User: The target is the Death on curing protein (Doc toxin) from Cyclobacteriaceae.

Target sequence: MEVRFSEWAKICLKEIYDHYSEEASPEKATEIVNKIIDRAETLDNYPDRGRVEDDLISLGKGHRYLQEYHYKIIYKVDSEIVIVTDIFSNYQKPTKKPKRNK

Starting minibinder: MSFIEILKIVRRSMSYEEQRLFLNVVLEQAAAAGVSDEAFEELLEELKSKSPEEQEEFLEEKRREAREILAARR

Backbone model:
């Protein structure tokens, strides 16, 4: 099954990269972003492995998440495609999730 | 070709230094202009035609271009 990142999810990866590049090093930022990407890639064969994302049940699109570090990798399955819709920090307010994951 | 598939090819075929620089470039381009996965595929194809020294120079130029676009939007 194909795994894609939405444009918003790519922007989230950029923000994560910049954060760790500034706070630690470009090498650390690369490590963290690659771990997130590798975690999402496992969904190609295991699209149902993530937990249901309770904060997005109202969207009715079956959003699930995988955890890596303190980030939720939020995704949905649309036909034969897994779409990563957001990479959400556990420190962000849940009320912003529905708009970010449409 | 999807974003993930492009990155997998880079990680299998390039040095760690090149992989890191490529990742940085594509993330900055995505933020700068909402560049499509097709544009990243074209970037990869151009990179494959170059020697290792040319690859590094090319990627640094692309990173600088993306940063200039981001700076202009401030």
């Amino acid at each position: 099954m194909e795994v894609r990142f939405s444009e918003w999810a790519k922007i989230c990866l950029k923000e994560i990269y910049d954060h760790y590049s500034e706070e630690a090093s470009p090498e650390k930022a690369t490590e963290i972003v690659n771990k997130i990407i590798d975690r999402a890639e496992t969904l190609d064969n295991y699209p149902d492995r993530g937990r249901v994302e309770d904060d997005l049940i109202s969207l009715g699109k079956g959003h699930r998440y995988l955890q890596e570090y303190h980030y939720k990798i939020i995704y949905k399955v649309d036909s034969e495609i897994v779409i990563v819709t957001d990479i959400f920090s556990n420190y962000q307010k849940p009320t912003k999730k529905p708009k970010r994951n449409k | 070709m999807s974003f993930i598939e492009i990155l997998k090819i880079v990680r299998r075929s390039m040095s760690y230094e090149e992989q890191r620089l490529f990742l940085n470039v594509v993330l900055e381009q995505a933020a700068a202009a909402g560049v499509s996965d097709e544009a990243f595929e074209e970037l990869l194809e151009e990179l494959k035609s170059k020697s290792p020294e040319e690859q590094e120079e090319f990627l640094e130029e692309k990173r600088r271009e993306a940063r200039e676009i981001l700076a202009a939007r401030r």

All structures and outcomes here are computed predictions rather than measurements.

Does the binder variant with I4->N, N24->W and E28->W show enhanced predicted affinity over the start?

Advisor: No, predicted affinity is diminished. Binder I4 lies against target V3, F5, I37 and E41, while binder N24 and E28 meet target Y17 and K14, respectively. The variant has no reliable pose, so its contacts are unknown. Polar asparagine may suit the largely greasy patch poorly, and the tryptophans may crowd their neighbours. The start remains the current lead.

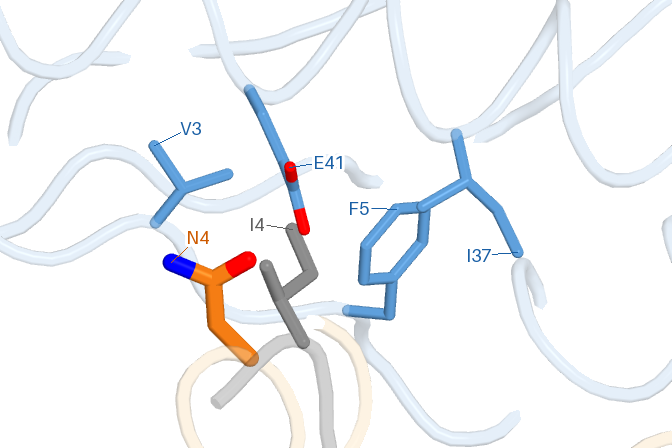
Binder I4->N is shown with the old side chain gray, the new one orange, and target V3, F5, I37 and E41 blue. Dashes in these pictures mark polar contacts in a single prediction; the description keeps to bonds found in a majority of the models.

User: Do F3->S, R20->K and L27->G leave predicted affinity intact?

Advisor: No, it drops in the prediction, and the binder cannot be placed with confidence. In the current lead, F3 rests on target F5, K10 and L13, binder R20 on target P26, E27 and T30, and binder L27 on target L13, K14 and Y17. Lysine keeps the charge, so the likelier trouble is losing two large hydrophobic side chains, with glycine perhaps also loosening helix 2.

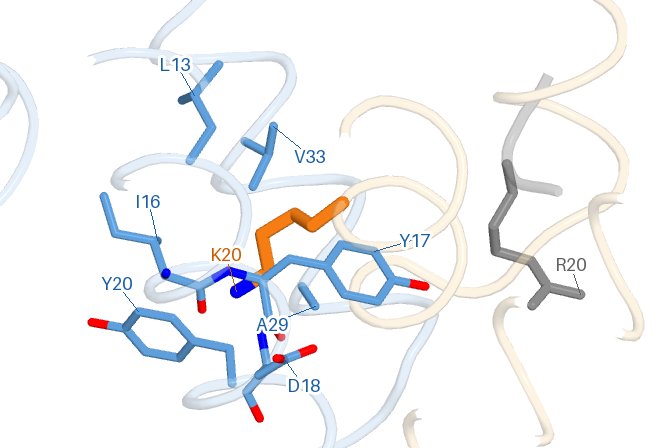
Binder R20->K is overlaid on the earlier pose, with target residues including Y17, A29 and V33.

User: What's the verdict on I4->M, R20->Y and L27->E?

Advisor: Unfavourable, with weaker predicted binding and an uncertain pose. Methionine is more flexible than isoleucine, tyrosine removes a positive charge near target E27, and glutamate puts a charge where leucine covered target L13 and Y17. Any of these could contribute.

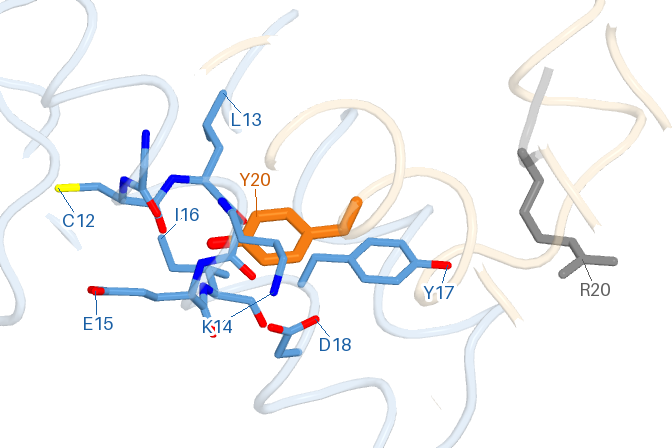
Binder R20->Y is superimposed on the earlier pose, with target residues including L13, K14 and Y17.

User: Does the variant with S2->A, L7->M and N24->H show enhanced affinity in the model?

Advisor: No, modelled affinity is diminished. Binder S2, in a loop, grazes target E2 and V3, and binder L7, in helix 1, just reaches target I37. Only binder N24 has a substantial contact, with target Y17. Histidine might fit that ring less well, but there is no dependable structure to confirm it.

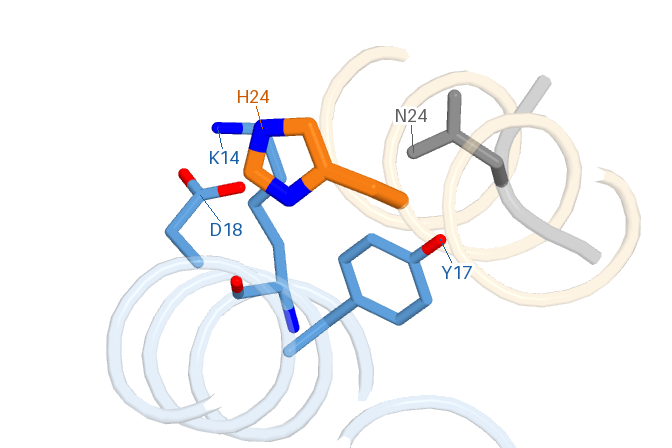
Binder N24->H is laid onto the earlier pose beside target K14, Y17 and D18.

User: Does S13->T alone leave predicted affinity intact?

Advisor: No, predicted affinity drops, and the binder's placement becomes doubtful. Its S13 sits in helix 1 with no consistent target contact, so the interface doesn't explain this. Threonine's branching near the backbone may suit the helix less well.

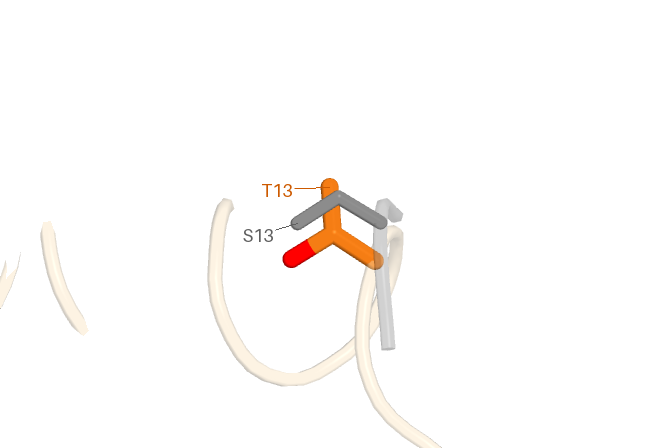
Binder S13->T is shown with no target residue close enough to draw.

User: What's the verdict on F3->L, N24->H and L27->F?

Advisor: Unfavourable: binding is predicted to weaken, and no clear pose emerges. Binder F3 and L27 both touch target L13, while binder N24 and L27 share target Y17. Swapping phenylalanine and leucine keeps both sites hydrophobic, so shape may matter as well as greasiness, though the histidine could also be responsible.

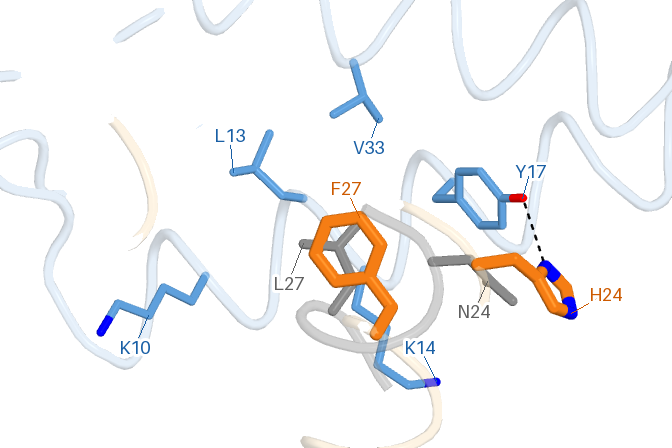
Binder L27->F and N24->H appear with target K10, L13, K14, Y17 and V33.

User: Do I4->L, K62->L and R63->Q enhance predicted affinity over the current lead?

Advisor: No, it is predicted to diminish, with the docking left unresolved. Leucine branches differently from isoleucine and may fit less neatly among target V3, F5 and I37. Binder K62 and R63, in helix 4, make no lasting target contact, so any effect of losing their charges is probably indirect.

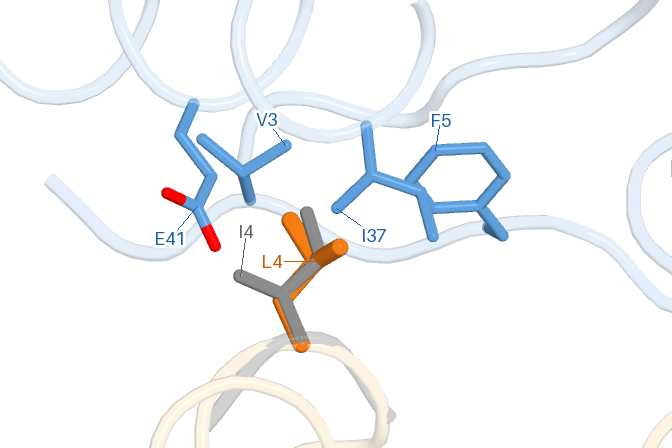
Binder I4->L is shown among target V3, F5, I37 and E41.

User: Is computed affinity intact after I4->L, E5->D and D37->T?

Advisor: No, computed affinity drops, and the new contacts are uncertain. Binder D37, in helix 3, forms a salt bridge with target K10 that neutral threonine cannot make. Binder E5 has no regular partner on the target, but aspartate generally favours helices less. I4->L appears again, and again its effect can't be separated from the others.

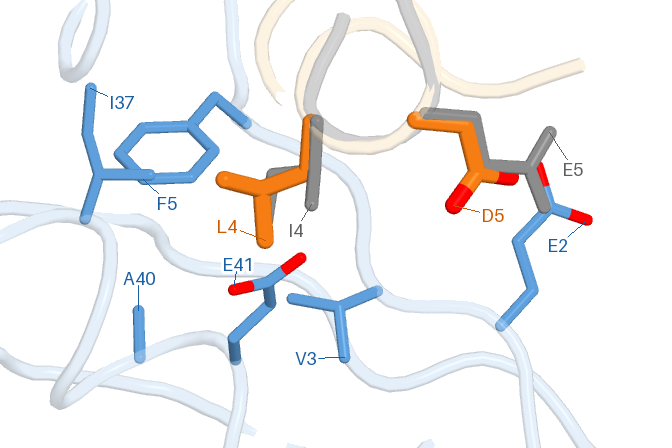
Binder I4->L and E5->D appear with target residues including V3, F5, I37 and E41.

User: What's the verdict on V35->A?

Advisor: Favourable: predicted binding improves greatly, and this variant becomes the current lead. Binder V35, in a loop, only brushes target E7, and alanine only brushes target K10. The notable gain is elsewhere, as binder F40 in helix 3 now settles against target K10. The smaller loop residue plausibly lets the helices adjust, bringing the aromatic ring up to the lysine's long hydrocarbon stem.

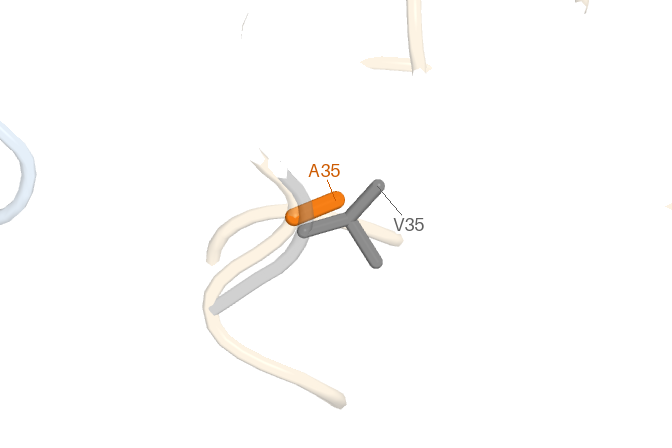
Binder V35->A is shown with no target residue within drawing distance.

User: Does adding R20->H, A35->K and F40->Y enhance predicted affinity over the current lead?

Advisor: No, predicted affinity is greatly diminished, with no trustworthy pose. Histidine has less reach than arginine toward target P26, E27 and T30. Lysine puts bulk back into the loop, and tyrosine adds a hydroxyl to the ring touching target K10. Either of those two might disturb the newly gained contact.

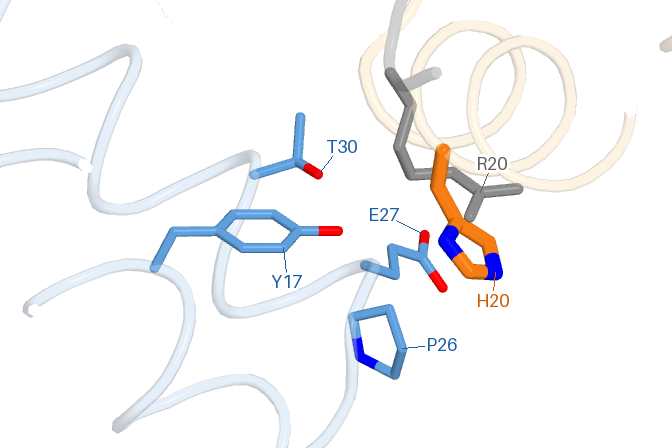
Binder R20->H is shown near target Y17, P26, E27 and T30.

User: Does S2->F leave modelled affinity intact?

Advisor: No, modelled affinity drops sharply, and this mutation alone is responsible. In the current lead, S2 skims target E2, V3 and R4. A large aromatic ring may be hard to accommodate beside that partly charged strand, although the variant's position is too uncertain to show a clash.

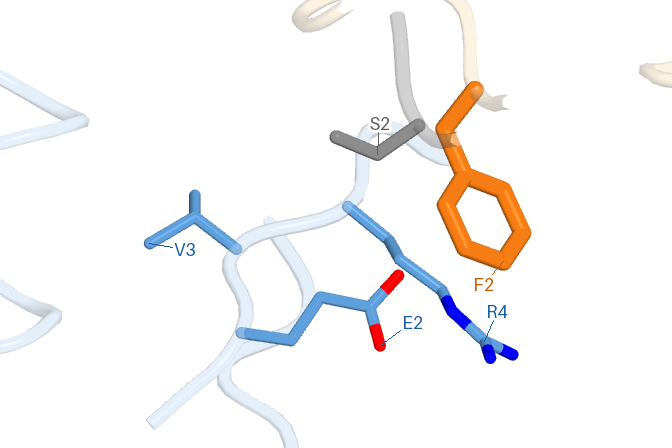
Binder S2->F appears beside target E2, V3 and R4.

User: What's the verdict on S2->A, E28->F and A30->T?

Advisor: Unfavourable, with much weaker predicted binding and no settled pose. In the current lead, E28 forms a salt bridge with target K14 but also lies near the like-charged target D18. Phenylalanine removes attraction and repulsion together. Binder A30 sits against target K10, where threonine may be too bulky, and binder position 2 loses its hydroxyl.

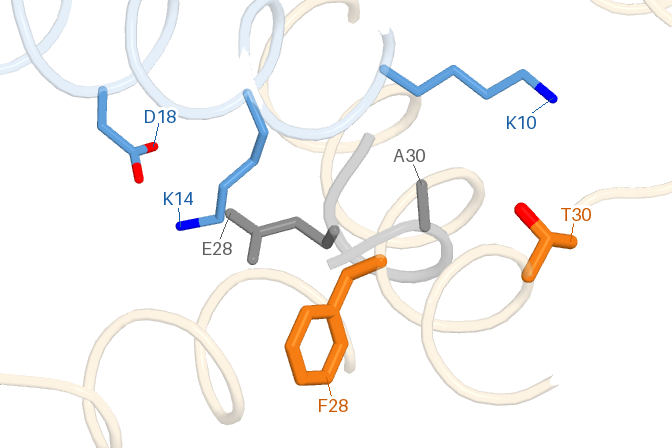
Binder E28->F and A30->T are overlaid on the earlier pose with target K10, K14 and D18.

User: Does the variant with L23->F, L27->R and A31->V show enhanced computed affinity?

Advisor: No, computed affinity is far lower, and the complex is poorly defined. All three mutations enlarge side chains on helix 2's binding face, where binder L23 meets target T30 and V33, and binder L27 and A31 both meet target K14. Crowding is plausible, and arginine may also repel that lysine.

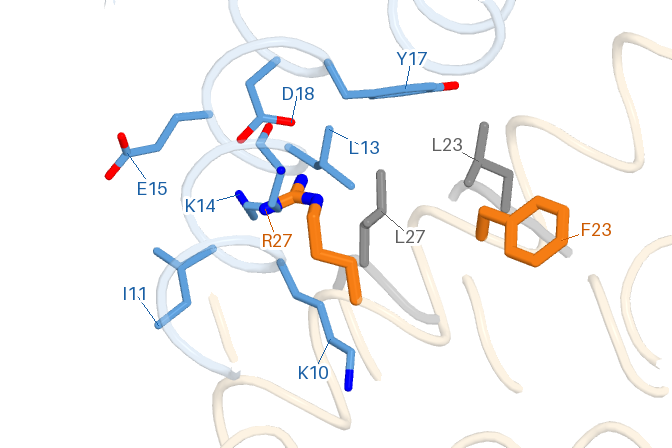
Binder L27->R and L23->F are laid onto the earlier pose, with target residues including L13, K14 and Y17.

User: Do L23->A, E28->Y and K62->L leave predicted affinity intact?

Advisor: No, predicted affinity falls steeply, without a reliable placement. Alanine is probably too short to cover target T30 and V33 as leucine does, and tyrosine cannot keep the salt bridge to target K14. The helix 4 mutation has no direct contact to lose.

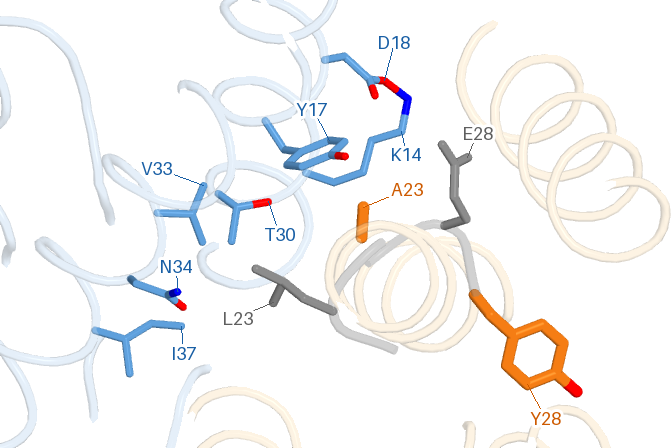
Binder L23->A and E28->Y appear with target residues including K14, D18, T30 and V33.

User: What's the verdict on S2->T, E17->P and R20->Q?

Advisor: Favourable: predicted binding improves, and all three join V35->A in the current lead. Binder T2 leans on target E2, which serine only grazed, perhaps helped by its extra methyl group. Binder Q20 keeps arginine's contacts with target E27 and T30 but gives up target P26. Binder position 17 has no stable target contact before or after, though proline may steady the beginning of helix 2. The gain can't be assigned to any one mutation.

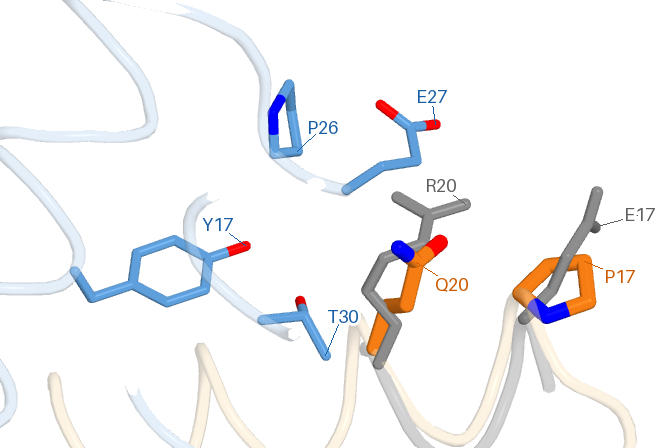
Binder R20->Q and E17->P are shown with target Y17, P26, E27 and T30.

User: Does the L23->V variant show enhanced predicted affinity over the current lead?

Advisor: No, predicted affinity is diminished, so leucine stays. Valine touches target Y17 instead of target T30 and V33, while binder L7 gains contact with target I37. These new contacts apparently don't compensate, suggesting that the site benefits from leucine's longer reach.

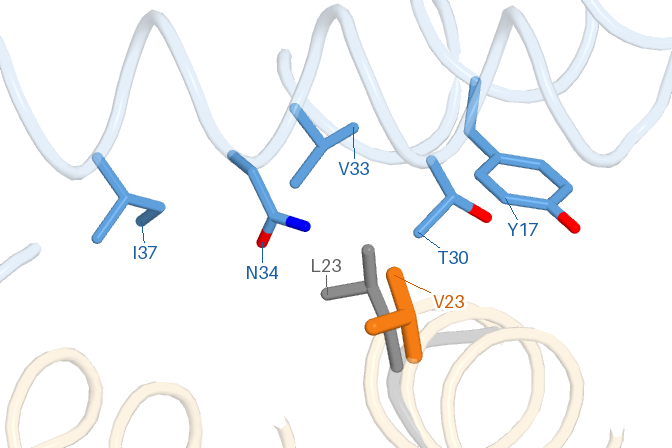
Binder L23->V appears with target Y17, T30, V33, N34 and I37.

User: Does Q20->K leave modelled affinity intact?

Advisor: Yes, modelled affinity is about the same, and the current lead keeps Q20. Glutamine contacts target E27 and T30, whereas lysine retains only the threonine contact and forms no salt bridge with the glutamate. A positive charge seems to offer no clear advantage here.

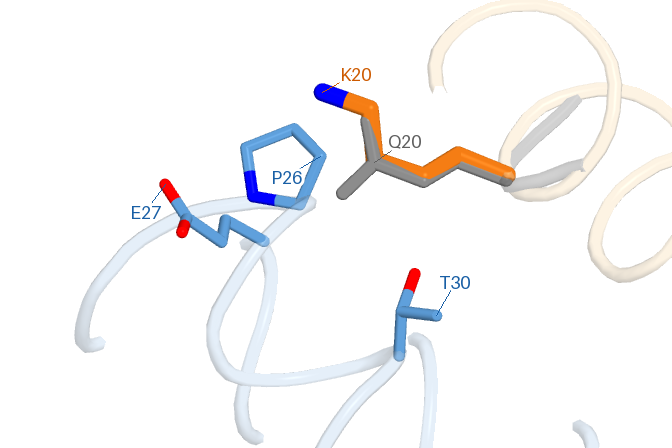
Binder Q20->K is shown beside target P26, E27 and T30.

User: What's the verdict on N24->L, L27->E and F40->D?

Advisor: Unfavourable, with far weaker predicted binding and no credible pose. Acidic groups replace binder L27, against target L13, K14 and Y17, and binder F40, against target K10. They could in principle pair with the lysines, but the lost hydrophobic surface may matter more. The effect of N24->L beside target Y17 can't be separated out.

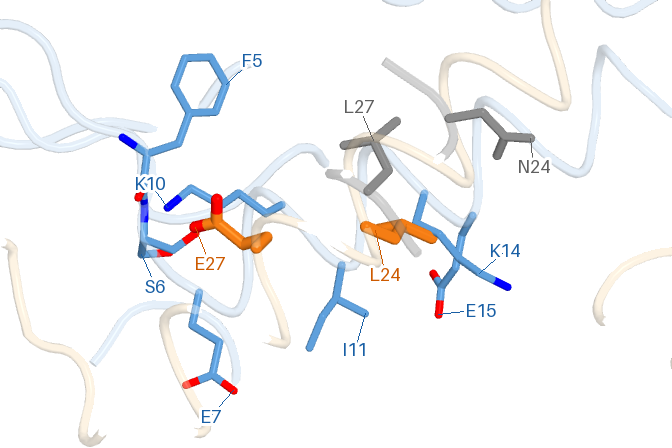
Binder L27->E and N24->L are superimposed on the earlier pose, with target residues including K10, I11 and K14.

User: Which design is best overall, and what does this target want from a binder?

Advisor: The best carries S2->T, E17->P, R20->Q and V35->A. It is predicted to bind far better than the start, with a confidently modelled interface.

Final sequence: MTFIEILKIVRRSMSYPEQQLFLNVVLEQAAAAGASDEAFEELLEELKSKSPEEQEEFLEEKRREAREILAARR

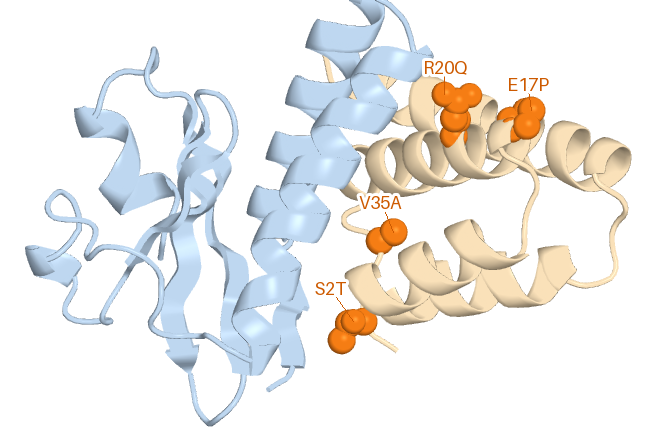
The whole final complex shows the target in pale blue and the binder in pale orange, with side chains that differ from the start as orange spheres.

The predictions favour a closely fitted hydrophobic centre. Binder F3 and I4 together cover target V3, F5, L13 and I37, binder L23 reaches target T30 and V33, and binder L27 lies across target L13, K14 and Y17. Beside them, the small binder residues A30 and A31 meet target K10 and K14.

Polar side chains surround this centre. Binder K8, R11 and D37 form salt bridges with target E41, D38 and K10, respectively. Binder R11 also hydrogen-bonds to target N34, and binder N24 meets target Y17, though no variant isolates these contributions.

The clearest predicted gain comes from alanine at binder position 35, accompanied by binder F40 contacting target K10. The binder's T2, P17 and Q20 are favoured as a set, with lysine about as good at position 20.

The predictions argue against phenylalanine at binder position 2, threonine at 13 and valine at 23. Less directly, the combined mutations advise against putting charged or polar residues in the hydrophobic centre, or adding bulk along helix 2's binding face.